# A minibinder against a Tsukamurella MarR family protein

The target was a MarR family protein from Tsukamurella tyrosinosolvens, possibly one domain of it. The site comprised several helices and adjoining loops, with hydrophobic side chains bordered by charged ones. All structures and outcomes described here were computed, and none was measured.

Target sequence: MARPDRGLRRLRLLVEVETRLWKGLEDRLADAGLPRLGSVETMNVIASGRQVRPLDVATALVITPGAATKIIERLVQARMLERVASTDDRRSHTLRLTDRGESALADSSDLADKYFAEHWPADERFDAFLAAYRNRLLDR

Starting binder, 68 residues: PSAAERAKELLKQMAEALEDPPRFHELKAQFRAAAAQARADGTEPEELREIEDEFIKVLLSFKFLTGQ

The two are predicted to dock like this:
């Protein structure tokens, strides 16, 4: 008789669901000539805030400062972001989307909305449960 | 160096290898071994949590940069 492996099966299920959703959205972004999901998330953080610095991006996405810098450099090289010197501190720079970046973010957001309308549970309680669970994992 | 110190150094090296997936995965395997030894050595729970938190940031960084 096979033994239940409920805990391990739960982990495999979570990993597979996340991986399939991430890859599915990445593939659609790529097919549309849009930036990688990590770049889209970075642009979203910048668009949603005021006076956003690279460290603010790292904090919001829960990534290292070095990784945030690399993503930002890719976006600057793609002419989707620009660095703006802070009037309050000459040594710090804030980040702003270019017109190209704003268009790419808007298109990426629309595509993501359509993707999750198709591939996400239609029950708002699911979102609330996920948020509560994440917050519980953060509590230590 | 202690296993905990080795684990922290490996995390720094992983953060520097984010765009070199073969090297990143090699370092990750070494980190997992060092972290396991640090737990076995009785490293303080708060220090182990700090190591784990940084590891999560490094893993998310790798995913955001490479899609992997």
């Amino acid at each position: 008789m096979a033994r239940p492996d409920r805990g391990l099966r739960r982990l495999r299920l979570l990993v597979e669901v996340e991986t399939r959703l991430w890859k599915g959205l990445e593939d659609r972004l790529a097919d549309a000539g849009l930036p990688r999901l990590g770049s889209v998330e970075t642009m979203n953080v910048i668009a949603s805030g005021r006076q956003v610095r690279p460290l603010d991006v790292a904090t919001a996405l829960v990534i290292t400062p070095g990784a945030a810098t690399k993503i930002i450099e890719r976006l600057v090289q793609a002419r989707m972001l620009e660095r703006v010197a802070s009037t309050d501190d000459r040594r710090s720079h804030t980040l702003r989307l270019t017109d190209r970046g704003e268009s790419a973010l808007a298109d990426s957001s629309d595509l993501a909305d359509k993707y999750f309308a198709e591939h996400w549970p239609a029950d708002e309680r699911f979102d609330a449960f996920l948020a509560a669970y994440r917050n519980r994992l953060l509590d230590r | 160096p202690s296993a905990a110190e080795r684990a922290k150094e490996l995390l720094k090296q992983m953060a520097e290898a984010l765009e070199d997936p073969p090297r990143f995965h090699e370092l990750k395997a070494q980190f997992r071994a060092a972290a396991a030894q640090a737990r076995a050595d009785g490293t303080e729970p708060e220090e182990l949590r700090e190591i784990e938190d940084e590891f999560i940031k490094v893993l998310l960084s790798f995913k955001f940069l490479t899609g992997q």

The binder made most of its contacts through helix 3. Its K57, L60 and S61 lay along the target's V62–T64 loop, its F64 and L65 met largely hydrophobic surfaces, and its K63 and T66 reached target E18 and R36, respectively. Binder R49 and D53 contacted target R140, while L18 and E19, in a binder loop, faced target A67, K70 and R74.

Each mutant was compared with the parent sequence, meaning the best design up to that point. Swaps were carried forward only where stated.

## Helix 3 and the target's V62–T64 loop

L60P was predicted to be strongly unfavorable for binding. The binder's leucine had rested against target V62, and with proline the complex could not be modelled reliably. Proline lacks a backbone amide hydrogen and probably distorted helix 3, which carried most of the interface.

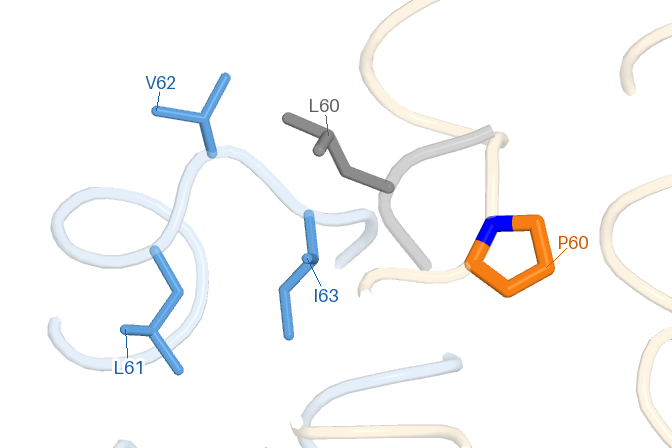
L60P laid onto the earlier design's pose, with the old side chain gray, the new one orange, and target L61, V62 and I63 blue. Each close-up shows one of several predicted models, with close polar atoms joined by dashes; the text counts only contacts that most of the models share.

Following E19Q/K63W, the binder was predicted to bind far more weakly. Binder E19 had formed salt bridges with target K70 and R74, while binder K63 had paired with target E18 and leaned on W22. The mutant had no dependable placement. Losing charge pairs at both positions may have been responsible, but the two swaps could not be separated.

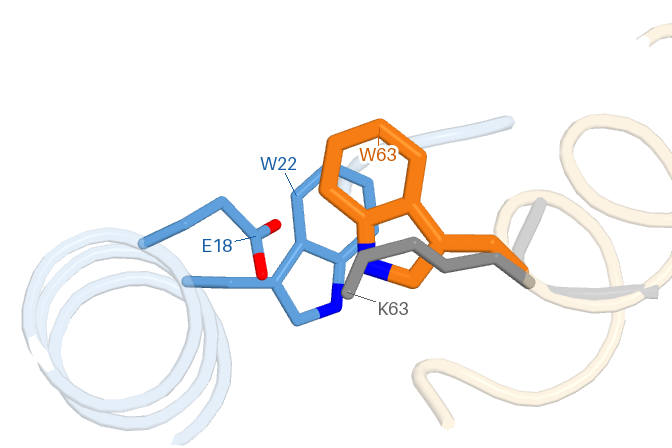
K63W beside target E18 and W22.

With K57L, the complex showed severely impaired binding in the prediction. The lysine, on binder helix 3, had lain against target V62 and I63, and the mutant settled into no clear binding mode. Leucine might seem to suit those hydrophobic neighbors, so the contacts did not explain the loss.

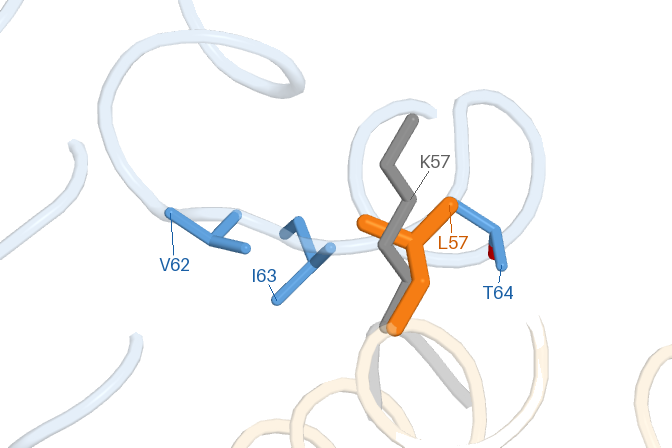
K57L near target V62, I63 and T64.

Mutant S61T had greatly diminished predicted binding. The binder's serine had touched target I63 and hydrogen-bonded to both the backbone and side chain of T64; with threonine, the binder's position became uncertain. Threonine retains a hydroxyl, but its extra methyl may have crowded the loop or turned that hydroxyl away from its partners.

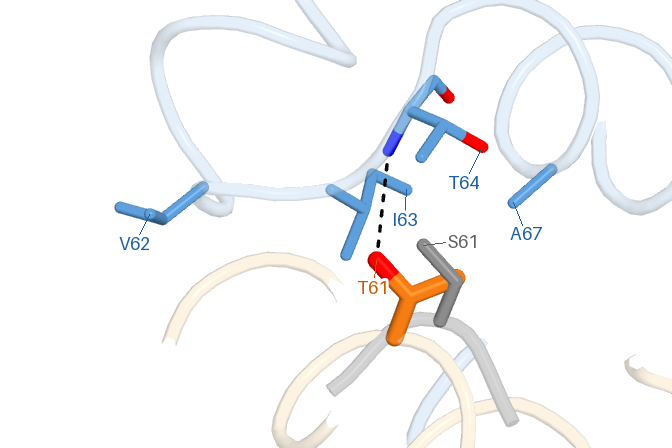
S61T with target V62, I63, T64 and A67.

In the predictions, L60R appeared to boost binding. Arginine kept leucine's contact with target V62 and added hydrogen bonds to the backbone of target L61 and V62. Its long stem and hydrogen-donating tip plausibly suited a loop offering both a nonpolar side chain and exposed carbonyls. Nearby, binder F64 gained contact with target I71, and binder S61 lost contact with target I63. L60R entered the parent sequence.

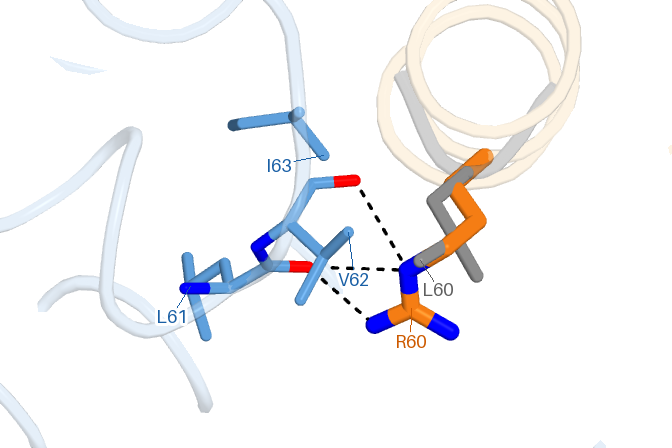
L60R against target L61, V62 and I63.

## The polar positions of helices 2 and 3

K63Y/T66R was computed to be highly unfavorable. Tyrosine at binder position 63 made no lasting contact where lysine had engaged target E18 and W22. Arginine at 66 only grazed target R36, to which threonine had made a backbone hydrogen bond. Binder F64 also lost target W22, and binder L65 lost its backbone bond to target R74. The missing salt bridge, repulsion between the arginines, or both may have loosened the end of helix 3.

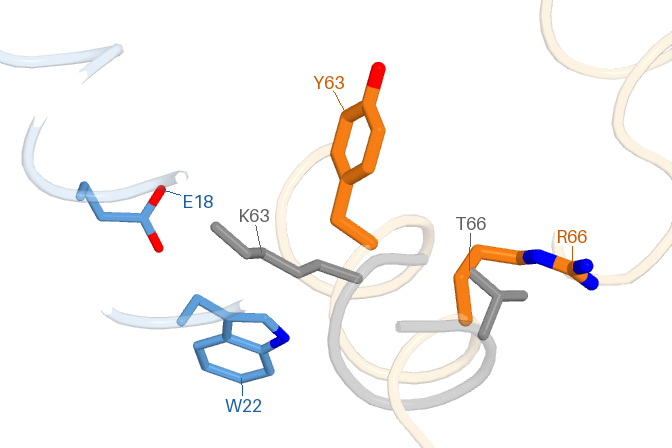
K63Y/T66R with target E18 and W22.

Following Q30E, the binder was expected to bind about as strongly as before. This position on binder helix 2 had no persistent contact with the target as either glutamine or glutamate, so the added charge presumably had little to act on.

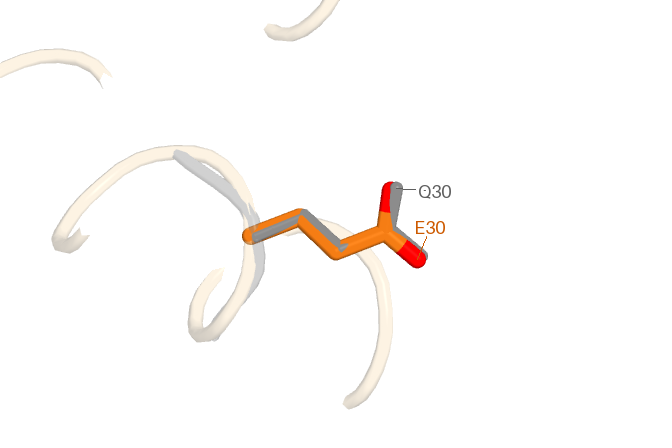
Q30E, with no target residue close enough to be drawn.

After R60E, the modelled complex showed impaired binding. Glutamate lay against target V62 and I63 but lost the arginine's hydrogen bonds to the target backbone. A carboxylate cannot donate to carbonyls, which supported the inference that hydrogen bonding, beyond simple packing, had given arginine its advantage.

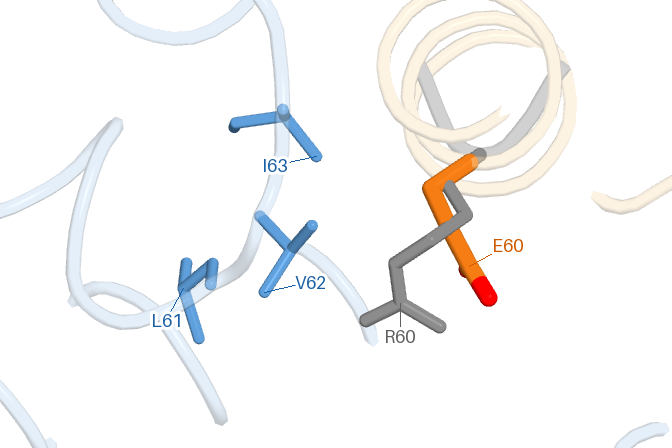
R60E beside target L61, V62 and I63.

For mutant T66I, predicted binding was diminished. Binder position 66 kept its backbone hydrogen bond to target R36, and binder E19 picked up a salt bridge to target K70, a pairing that came and went between models. These contacts gave no clear reason for the decline.

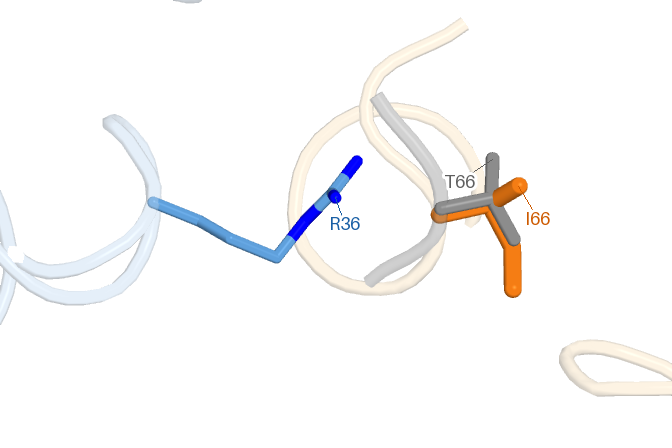
T66I next to target R36.

As modelled, R60M/S61H appeared to compromise binding severely. The parent's arginine and serine had hydrogen-bonded to target L61, V62 and T64, and no trustworthy complex emerged without them. Methionine could not supply arginine's donors, and histidine may have been too bulky for the serine's place, though neither swap was tested alone.

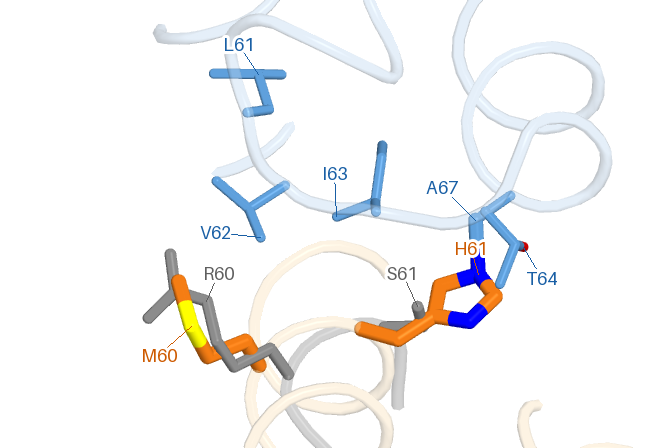
R60M/S61H with target L61, V62, I63, T64 and A67.

## Around target T64 and the neighboring helices

A15D was favorable for predicted binding. Alanine, on binder helix 1, had made no regular contact, whereas aspartate touched target T64 and formed a hydrogen bond with it. A short carboxylate is a good acceptor, and it probably helped secure a residue already held by binder S61, so that two binder helices converged on it. A15D joined L60R in the parent sequence.

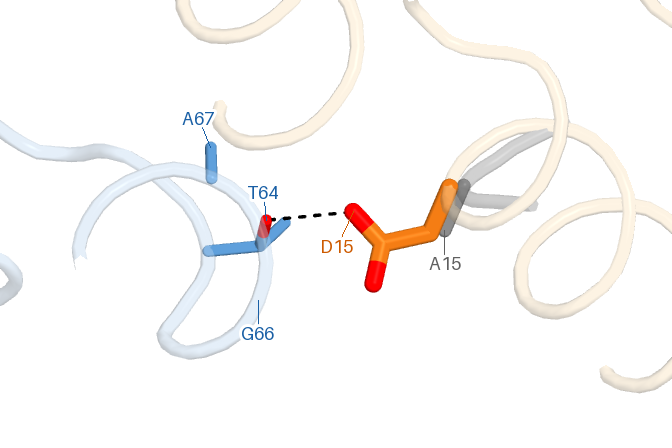
A15D near target T64, G66 and A67.

Following L65Q, the binder was predicted to hold the target much more weakly. Leucine had nestled against target A67, K70 and I71, with a backbone hydrogen bond to R74. Glutamine lost all of these and made only a backbone bond to target R36. Its polar amide was probably a poor match for the largely nonpolar patch that leucine had covered.

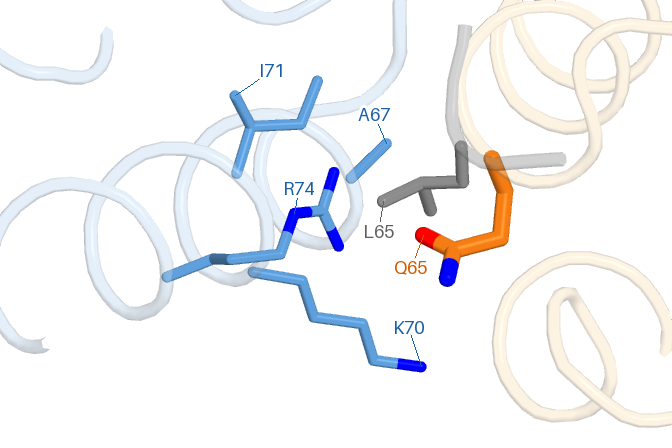
L65Q with target A67, K70, I71 and R74.

With K57E/R60Y, the complex showed sharply impaired computed binding. Both new side chains still touched target V62, but binder position 57 lost target I63, and position 60 lost its hydrogen bonds to the target backbone. The result fitted the earlier sensitivity of both positions without showing which swap cost more.

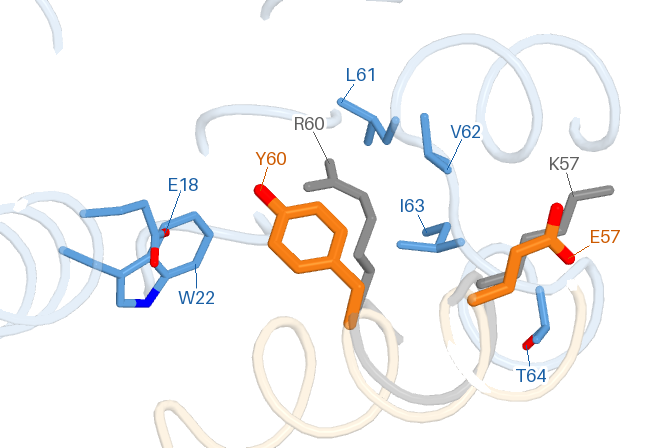
K57E/R60Y with target E18, W22 and L61 through T64.

Mutant L65I roughly preserved predicted binding. Isoleucine kept the contacts with target A67, K70 and I71 and the backbone bond to R74, and it also packed against R74. Set beside the glutamine mutant, this suggested that hydrophobic character mattered more here than the exact branching. The parent sequence retained leucine.

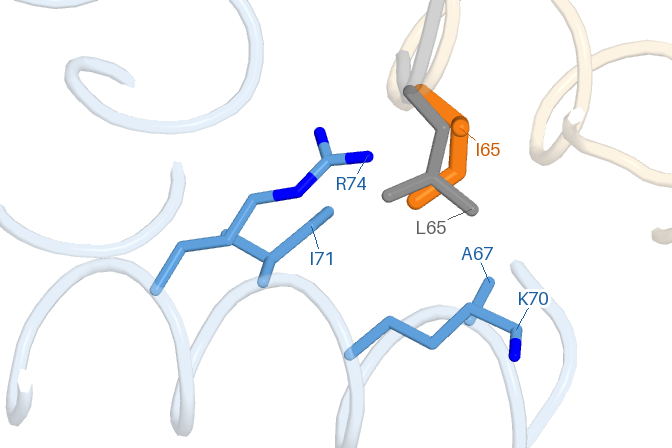
L65I against target A67, K70, I71 and R74.

In the models, E54Y/F64Y appeared to improve binding. Binder position 54 only brushed target T64 before and after. Tyrosine at 64 kept phenylalanine's contacts with target W22, G38, E41, L61 and I63, but not I71. A ring bearing a hydroxyl may suit a pocket that includes a glutamate, although no new hydrogen bond was seen and the gain could not be assigned to either swap. Both entered the parent sequence.

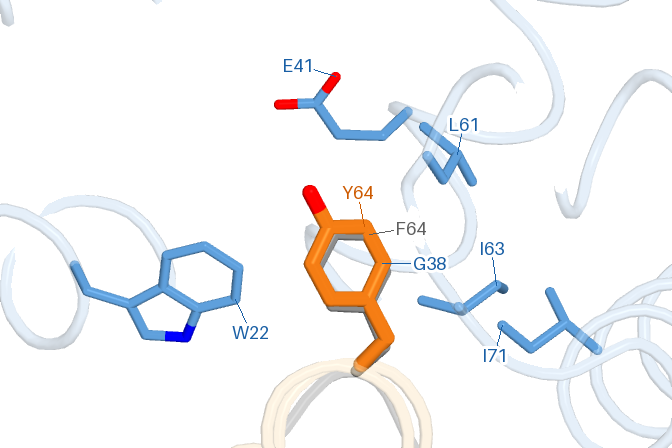
F64Y among target W22, G38, E41, L61, I63 and I71.

K57Q/Y64F was unfavorable in the prediction. Glutamine touched target V62 and I63 as lysine had, and phenylalanine regained target I71, so lost contacts did not account for the result. The decline was compatible with a preference for tyrosine at binder position 64, but removing the lysine could equally have caused it.

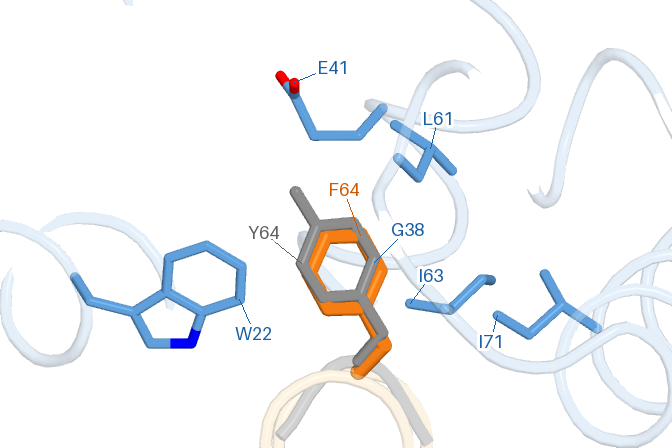
Y64F among target W22, G38, E41, L61, I63 and I71.

## Helix 2, away from the contact face

Following Q37A, the binder was predicted to bind about as well as its parent. Neither side chain at this helix 2 position engaged the target consistently. A salt bridge appeared elsewhere, between binder E52 and target R140, without evident benefit, and the swap was not kept.

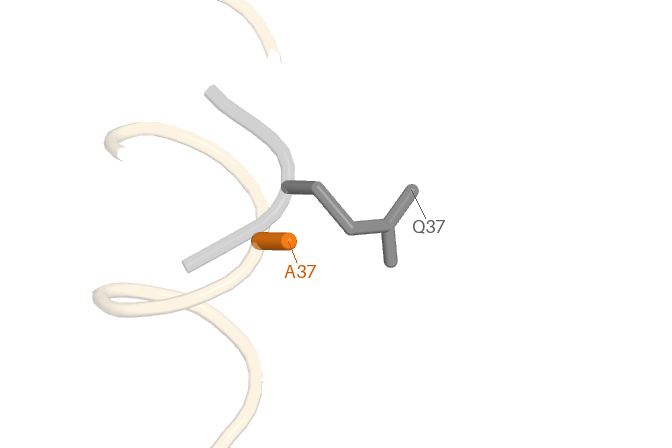
Q37A, with no target residue near enough to show.

After H25N/Q37A, the modelled complex showed essentially unchanged binding. Both helix 2 positions lacked stable target contacts before and after, which probably explained their tolerance. Binder E52 again paired with target R140, and the parent sequence stayed as it was.

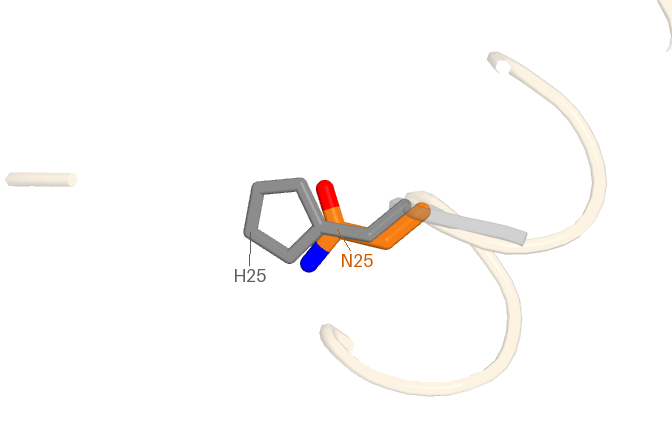
H25N, with no target residue within drawing range.

## The interface as a whole

The best design carried A15D/E54Y/L60R/F64Y. Its predicted binding was far better than that of the starting binder, and its interface was modelled with confidence.

Final sequence: PSAAERAKELLKQMDEALEDPPRFHELKAQFRAAAAQARADGTEPEELREIEDYFIKVLRSFKYLTGQ

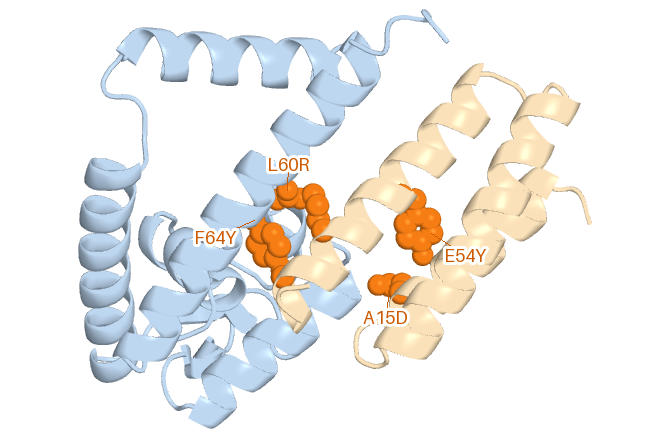
The whole final complex, with the target pale blue, the binder pale orange, and the side chains changed by A15D/E54Y/L60R/F64Y as orange spheres.

The predictions favored a binder that hydrogen-bonded to the target's L61–T64 stretch. That meant a long donor, arginine, at binder position 60 for the target backbone, with a small serine at 61 and an aspartate at 15 for target T64. Lysine was preferred at binder position 57, although its contacts did not reveal why.

They also favored an aromatic ring at binder position 64, in the pocket formed by target W22, G38, E41, L61 and I63; tyrosine there did best in company with binder Y54. Binder position 65 called for an aliphatic side chain, leucine or isoleucine, against target A67, K70 and I71. Around this core, the best design kept binder L18 on target A67, binder E19 and K63 paired with target R74 and E18, and binder T66 beside target R36.

The predictions argued against proline or glutamate at binder position 60, leucine at 57, even the modest enlargement to threonine at 61, glutamine at 65 and isoleucine at 66. Aromatic replacements for binder K63 also fared badly, though only double mutants tested them. The swaps tried on helix 2 made little difference.